Edits to a nanobody against a Halorubellus NUDIX hydrolase

Target, NUDIX hydrolase from Halorubellus: MSERSTTEPPEPGRETAYDVDALRQRYGPAPVVRRCFEEADASEFVADAERDALGGARVVIRRARDGAVLYVNVRGDDAEWDVPGGGRDPGETPEATAVREVHEEVGLAVDVDDLACVHHLTFQDGDASATGVWTHFVATVSDPEPLDVQESELAATTWRETPPEDVDEFLAFALDAIRDR

Starting nanobody, numbered sequentially along the chain: QVQLQESGGGLVQAGGSLRLSCAASEHTSTISAMGWFRQAPGKEREFVAAIIWSSGRTYYADSVKGRFTISRDNAKRTQYLQMSSLKPEDTAVYYCAAERFNPQSLRPRNYDYWGQGTQVTVSS

A model of the two together, with the target as the first chain:
């Protein structure tokens, strides 16, 4: 009997669930954007980090029939289009965050297929700092209509075969990273 | 906390122009948008214009489209409202406002930071 594979992926530990190296081991190389926001009023980010709640996940969701991507908009005015996702709950893996938030915001059940990029963001104010990890995943869905949109969070949704002109700045890096994939 | 410092209000005749400025300082690196709101006596505060900080994309209330222009200077963390073809109904206290992204979701949140307001009075 073959082993259940000596390569069985390690279960992410709670303290390493949002870890760049672990993500790259699971998905292979993906771009990591490292930014520091100096003068960030870091106290709220520090509080989230202390609760194991700093970080998040978003998903570039492709519709299988035509490759259109689902975009969402918080503002409702065709500005800063984003993709479904949100912040982590304490103890969540990035994939669990992605699945939960997509279901909450648009009613879709997704399986994460790939990792488009990682944002490694530090928020700093003098000696105070906190660092979090935000992922953009990729998933494909068949026949996703109709959506069940969370109207308290989202003002609009749209499927587009090409990206909107005005996308969220964090999403822009993710779209660039997967342009040839 | 974000600190907002306004300037440029005053008295002007109808048809005239004014330029408002608002500089942001302290904790500015997470600003997602800046904007202007106004409140005339006895009325609710209303949106005037906004600029998305990363893209420079602008938005205007219907009542000011074509007459007002919002712009930014990223290096100075300053926004400007150029007001032209002013009408008596533009008379109000004008407030600079700033929005930061939500630290957990990295999405825009409501405007939480406000200037003291500057009076604009347009006389006939």
């Amino acid at each position: 009997m073959s082993e259940r594979s000596t390569t069985e992926p390690p279960e992410p530990g709670r303290e390493t669930a949002y870890d760049v190296d672990a993500l790259r081991q699971r998905y292979g190389p993906a771009p990591v954007v490292r930014r520091c926001f100096e003068e960030a009023d870091a106290s709220e980010f520090v509080a989230d980090a202390e609760r194991d709640a700093l970080g998040g996940a978003r998903v570039v969701i492709r519709r299988a029939r035509d490759g259109a991507v689902l975009y969402v908009n918080v503002r409702g005015d065709d500005a800063e289009w984003d993709v479904p996702g949100g912040g982590r709950d304490p103890g969540e893996t990035p994939e669990a965050t992605a699945v939960r938030e997509v279901h909450e915001e648009v009613g879709l059940a997704v399986d994460v297929d790939d990792l488009a990029c990682v944002h490694h963001l530090t928020f700093q104010d003098g000696d105070a700092s906190a660092t979090g990890v935000w992922t953009h995943f990729v998933a494909t869905v068949s026949d996703p209509e109709p959506l069940d949109v969370q109207e308290s969070e989202l003002a609009a949704t749209t499927w587009r075969e090409t990206p909107p002109e005005d996308v969220d700045e964090f999403l822009a890096f993710a779209l660039d990273a997967i342009r040839d994939r | 906390q974000v600190q907002l410092q306004e300037s440029g209000g005053g008295l002007v005749q109808a048809g005239g122009s004014l330029r408002l400025s608002c500089a942001a300082s302290e904790h500015t690196s997470t600003i997602s948008a800046m904007g202007w709101f106004r409140q005339a006596p006895g009325k609710e505060r209303e949106f005037v214009a906004a600029i998305i900080w990363s893209s420079g994309r602008t938005y205007y209330a219907d009542s000011v489209k074509g007459r007002f222009t919002i712009s930014r200077d990223n290096a100075k963390r300053t926004q400007y409202l150029q007001m032209s073809s002013l009408k008596p109904e533009d008379t109000a206290v004008y407030y600079c406002a700033a929005e930061r992204f939500n630290p957990q979701s990295l999405r825009p949140r409501n405007y939480d930071y406000w200037g003291q307001g500057t009076q604009v009075t347009v006389s006939s």

All structures and outcomes here are computed predictions, not experimental measurements.

Step 1. With CDR3 edits Asn102 to Asp and Gln104 to Arg, the variant was predicted to bind better than the starting design and became the reference. Like the glutamine, Arg104 packed against target Gly87 and hydrogen-bonded through its backbone to target Trp134. It added a salt bridge to target Asp89 and a hydrogen bond to the target Arg88 backbone, plausibly outweighing repulsion from target Arg100. Position 102 made no lasting contact either way.

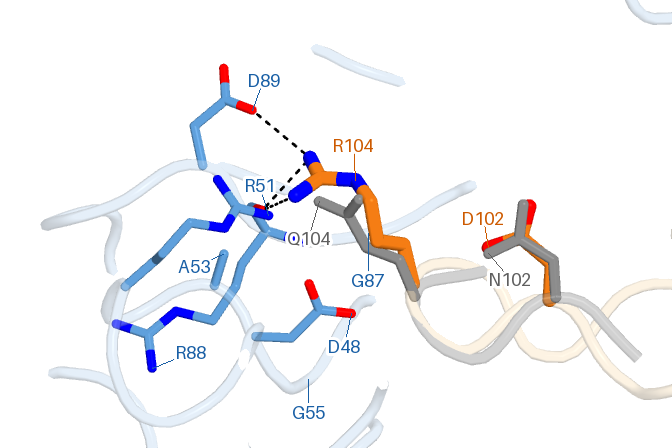
Gln104 to Arg and Asn102 to Asp, shown with target Gly87, Arg88 and Asp89 (old side chains gray, new ones orange, target residues blue). In every panel, a dashed line is a polar contact in that particular model; the text follows the consensus of the predictions, so the two can differ.

Step 2. The predicted effect of Thr28 to Tyr and Ser29 to Val in CDR1, with Ile52 to Arg in CDR2, was detrimental. Tyr28 rested against target Glu39, and Arg52 formed salt bridges with target Asp77 and Glu80, though close to target Arg75. Val29 lost the serine's contact with target Phe37 and, lacking a hydroxyl, its hydrogen bond to the target Glu38 backbone. Neighboring CDR1 contacts also slipped, perhaps outweighing the gains. The reference stayed.

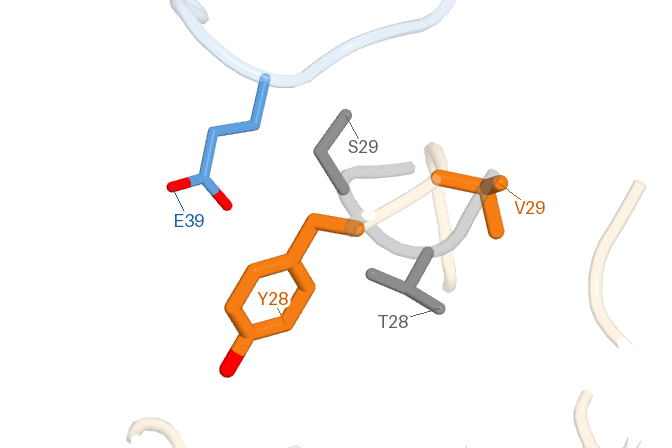
Ser29 to Val and Thr28 to Tyr with target Glu39, the old binder overlaid on the new pose.

Step 3. Ile52 to Asn, Ser54 to His and Leu106 to Tyr were evaluated together, and the prediction was strongly unfavorable. No reliable binding pose emerged, and the edits were dropped. In the reference, Ile52 touched target Glu80, Ser54 hydrogen-bonded to target Glu169, and CDR3's Leu106 nestled against target Leu121, Trp134 and Phe170. Tyrosine may have fitted that hydrophobic patch poorly.

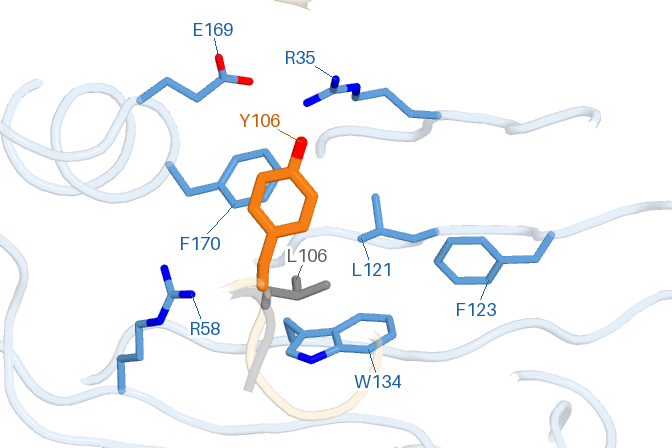
Leu106 to Tyr with target Leu121, Trp134 and Phe170.

Step 4. Once Arg100 to Tyr, Arg104 to Gly and Leu106 to Phe were made, the modelled grip was far looser than the reference's. The model could not place this variant confidently, and it was discarded. The binder's Arg100 had paired with target Asp41 and Glu44, and Arg104 with target Asp89. Neutral replacements could not form those salt bridges, and Leu106 changed shape at the same time.

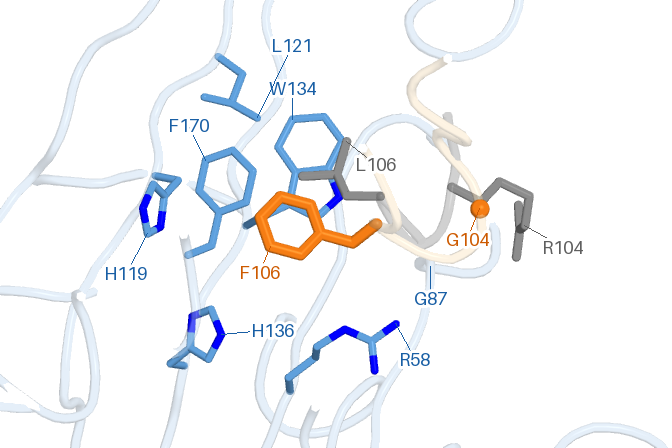
Leu106 to Phe and Arg104 to Gly with target Gly87, Trp134 and Phe170.

Step 5. Predicted affinity after Thr28 to Arg and Pro108 to Asp was sharply reduced, so the reference stood. Position 28 stayed at the fringe, near target Glu39. Pro108 had leaned on target Val74, whereas aspartate put a negative charge near target Glu80, a likely source of repulsion. Binder His27 also lost its hydrogen bond to target Asp125.

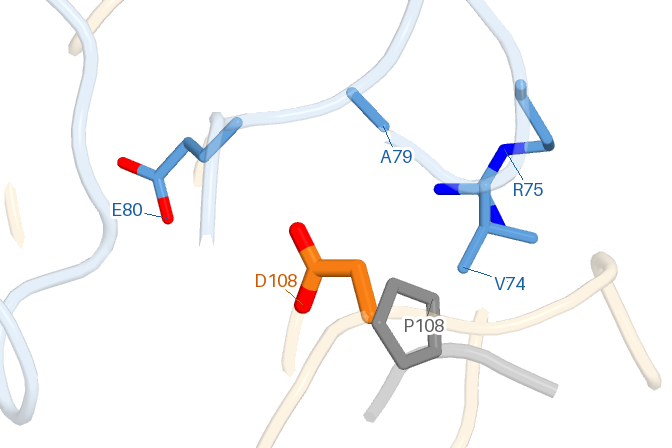
Pro108 to Asp with target Val74 and Glu80.

Step 6. Introducing Ser29 to Asp, Arg104 to Lys and Pro108 to Asp greatly lowered predicted binding. The variant had no trustworthy pose and was set aside. Asp29 brought negative charge to an acidic stretch around target Glu38, and Asp108 risked the earlier repulsion. Lysine kept the charge at 104 but offered less hydrogen-bonding reach than arginine.

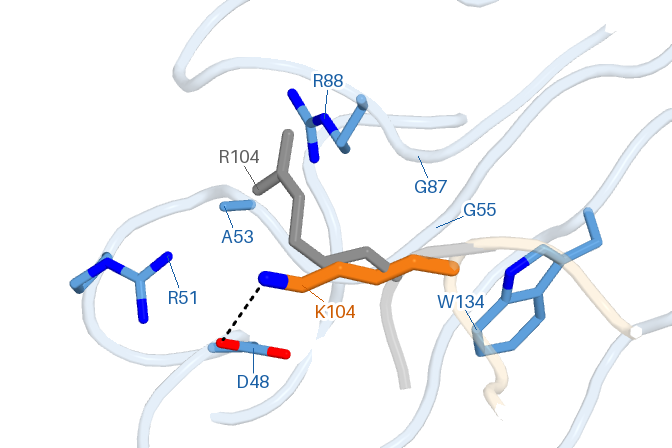
Arg104 to Lys with target Asp48, Gly87 and Arg88.

Step 7. The variant with Ser55 to Tyr, Arg57 to Gln and Arg104 to Phe performed far worse than the reference in the prediction. It found no dependable pose and was not kept. In CDR2, Ser55 had hydrogen-bonded to target Glu80 and Arg57 had formed a salt bridge with it. Phenylalanine could not reproduce the polar side-chain contacts of Arg104, though its share of the loss was unknown.

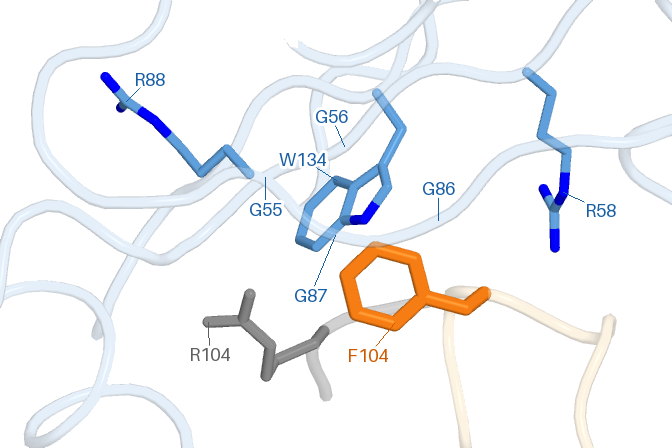
Arg104 to Phe with target Gly87, Arg88 and Trp134, the variant overlaid on the earlier pose.

Step 8. The computed effect of Glu99 to Met, Pro103 to Tyr and Arg107 to Gly was severely detrimental. The pose became uncertain, and the reference was retained. Glu99 had paired with target Arg75, and Pro103 had sat against target Glu44 and Phe45. Arg107 had formed salt bridges with target Asp82 and Glu105 and hydrogen bonds to the backbone of target Val83 and Gly85, a network glycine could not supply.

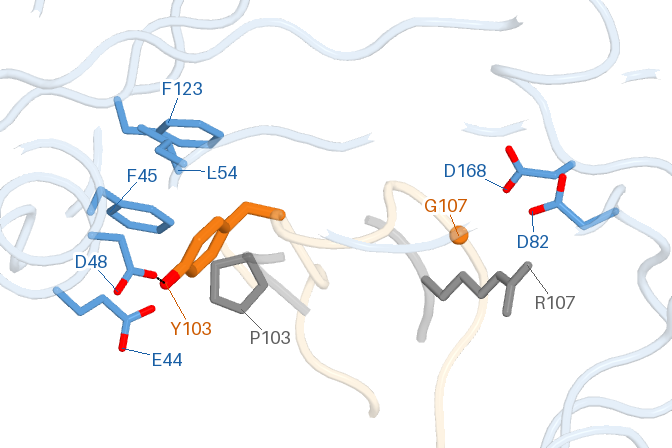
Pro103 to Tyr and Arg107 to Gly with target Glu44, Phe45 and Asp82.

Step 9. Thr30 to Lys and Pro108 to Leu were assessed, and the predicted verdict was very unfavorable. No convincing pose remained, and neither edit was kept. Thr30 had fitted against target Phe37, Ala40 and Phe123, a nonpolar spot probably ill suited to a long, charged lysine. Leucine also added bulk where Pro108 had met target Val74.

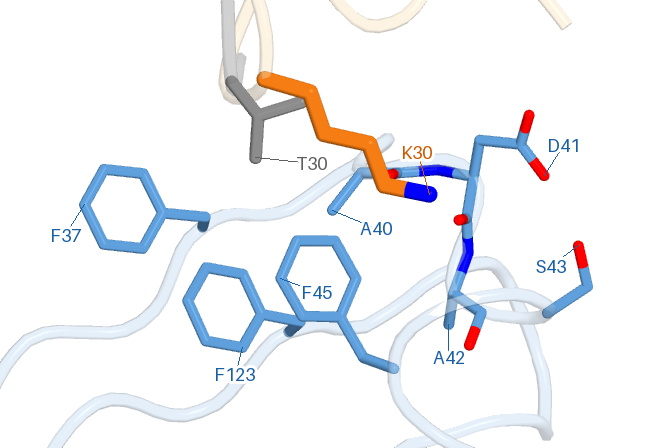
Thr30 to Lys with target Phe37, Ala40 and Phe123, the variant overlaid on the earlier pose.

Step 10. With Phe101 to Leu, Pro103 to Ser and Asn110 to Glu in place, the binder was expected to hold the target more tightly, and it became the reference. Leu101 preserved the contact with target Phe170. Ser103 still lay against target Glu44 and Phe45 and added a hydrogen bond to target Asp48, a plausible source of the gain. Position 110 stayed clear of the target, while binder Leu106 lost touch with target Leu121.

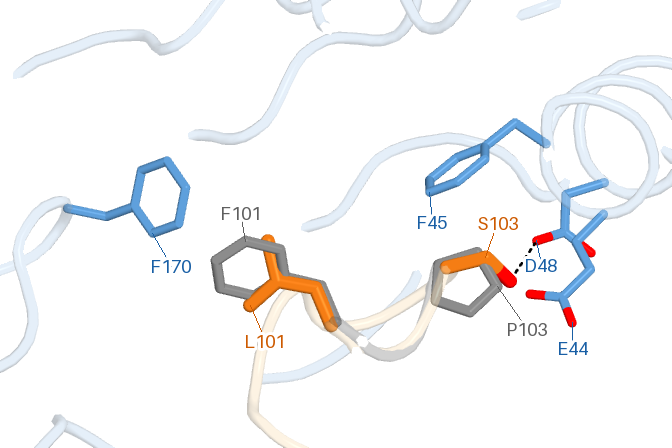
Pro103 to Ser and Phe101 to Leu with target Glu44, Phe45, Asp48 and Phe170.

Step 11. Modelled affinity after Thr30 to Asp and Ser103 to Gln was much reduced, and the reference held. Asp30 left target Phe37 and Phe123 and only grazed target Glu39, consistent with a charge avoiding aromatic surface. The longer Gln103 kept the serine's packing but lost the hydrogen bond to target Asp48.

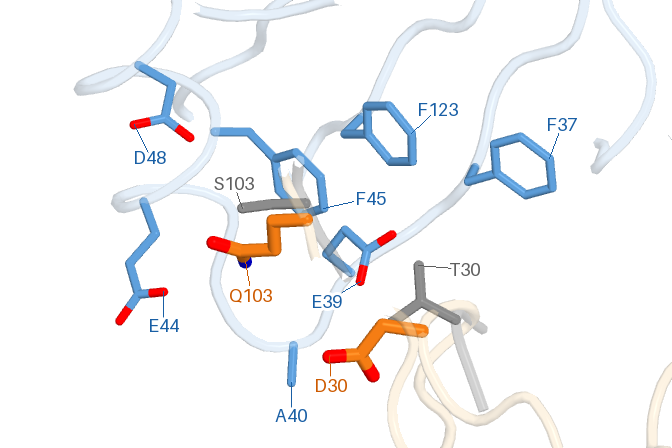
Ser103 to Gln and Thr30 to Asp with target Phe37, Asp48 and Phe123.

Step 12. Making Ser105 to Ala, Leu106 to Tyr and Arg107 to Asn lowered computed binding drastically. The variant lacked a reliable pose and was dropped. Ser105 and Leu106 had both hydrogen-bonded through their backbones to target Arg58, and reshaping this segment may have disturbed that anchor. The short, neutral Asn107 could not replace the arginine's salt bridges.

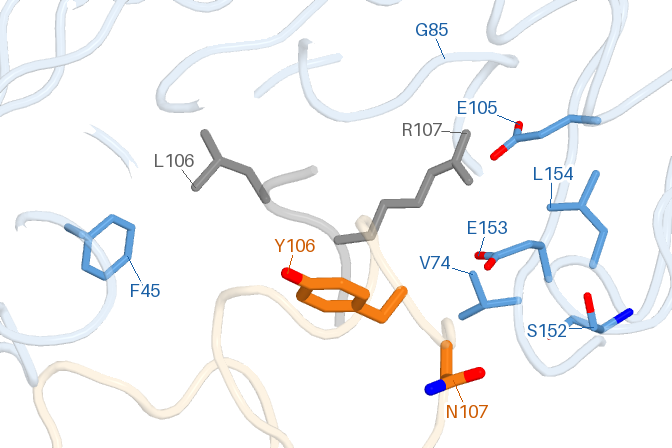
Arg107 to Asn and Leu106 to Tyr with target Val74, Gly85 and Glu105, the variant overlaid on the earlier pose.

Step 13. The variant with Leu106 to Val and Arg107 to Met was predicted to fare far worse than the reference. Its placement was uncertain, and it was discarded. Valine may have fallen short of target Trp134 and Phe170, while methionine offered length without the charge to pair with target Asp82 and Glu105.

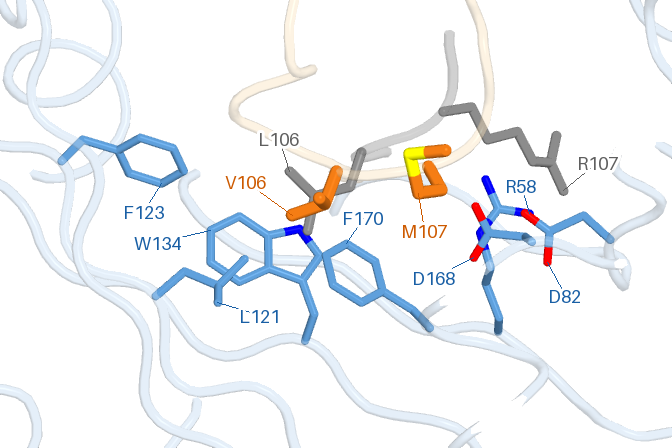
Arg107 to Met and Leu106 to Val with target Asp82, Trp134 and Phe170.

Step 14. The modelled effect of His27 to Tyr, Arg107 to Lys and Glu110 to Asp was detrimental, leaving the reference unchanged. Tyr27 traded the histidine's contacts with target Ala40, Asp41 and Asp125 for packing against target Glu39. Lys107 merely rested against target Arg58, without the arginine's salt bridges or hydrogen bonds, suggesting that charge alone was insufficient. Position 110 again made no lasting contact.

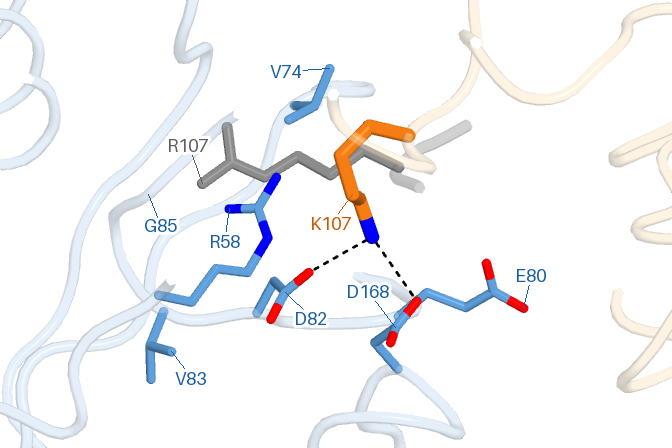
Arg107 to Lys with target Arg58, Asp82, Val83 and Gly85.

Step 15. Trp53 to Leu, Arg57 to Asn and Pro108 to Ala were evaluated, and the prediction was favorable, making this variant the reference. Asn57 hydrogen-bonded to target Glu80 in place of a salt bridge and gave up contacts with target Glu165 and Asp166. Position 53 stayed off the target, and Ala108, like proline, only brushed target Val74 and Arg75. The edited residues' contacts did not explain the gain. Elsewhere, binder Thr30, Ser54 and Leu101 gained contacts with target Asp41, Glu169 and Phe37, respectively.

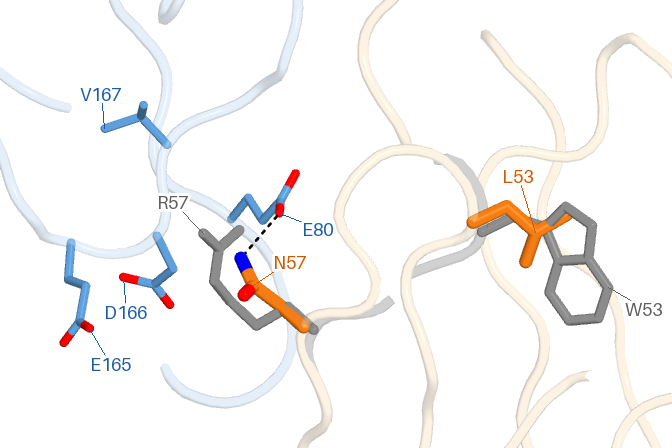
Arg57 to Asn and Trp53 to Leu with target Glu80, Glu165 and Asp166.

Step 16. After His27 to Ala, Ser29 to Lys and Leu101 to Val, the expected grip was far looser than the reference's. No credible pose was found, and the edits were not kept. Alanine removed the ring that had bonded to target Asp125, and lysine replaced the hydroxyl that had engaged the backbone of target Glu38 and Ala40. Valine may have been too short to span target Phe37 and Phe170.

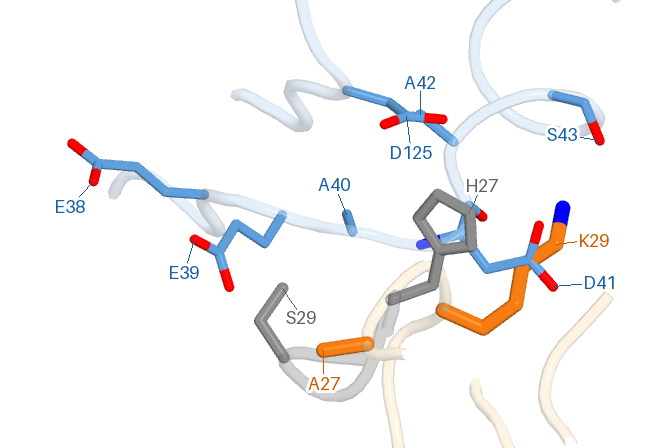
Ser29 to Lys and His27 to Ala with target Glu38, Ala40 and Asp125, the variant overlaid on the earlier pose.

The best design was that of step 15, which also carried the edits of steps 1 and 10. It was predicted to bind far better than the start, with a confidently modelled interface.

Final nanobody: QVQLQESGGGLVQAGGSLRLSCAASEHTSTISAMGWFRQAPGKEREFVAAIILSSGNTYYADSVKGRFTISRDNAKRTQYLQMSSLKPEDTAVYYCAAERLDSRSLRAREYDYWGQGTQVTVSS

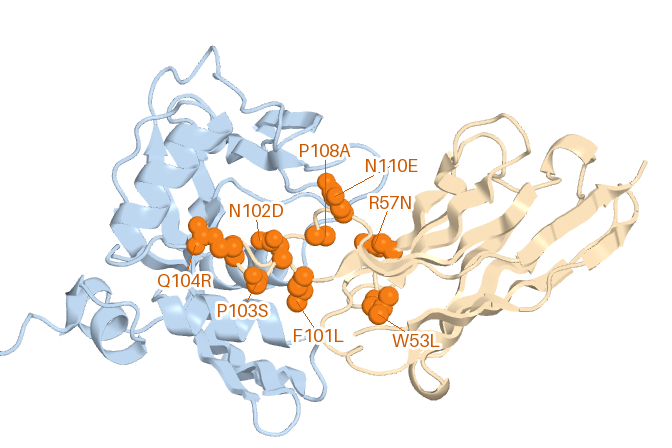
The final complex, with the target pale blue, the binder pale orange and side chains that differ from the start as orange spheres.

Edits always came in groups, so preferences at single positions remained inferences. The predictions favored an interface centered on CDR3, with binder arginines at 100, 104 and 107 facing target Asp41 and Glu44, Asp89, and Asp82 and Glu105, respectively, and binder Glu99 paired with target Arg75. Binder leucines at 101 and 106 suited the hydrophobic surface of target Phe37, Leu121, Trp134 and Phe170, and serine at 103 suited target Asp48. In CDR1, the predictions favored His27 for target Asp125 and the small, hydroxyl-bearing Ser29 and Thr30 beside target Phe37. In CDR2, neutral Ser55 and Asn57 sufficed for target Glu80.

Although this surface is largely acidic, extra positive charge was no general remedy. The predictions argued against charged residues at binder positions 29 and 30, larger side chains at 103, aspartate or leucine at 108, aromatics or valine at 106, and replacing Arg104 or Arg107, even with lysine.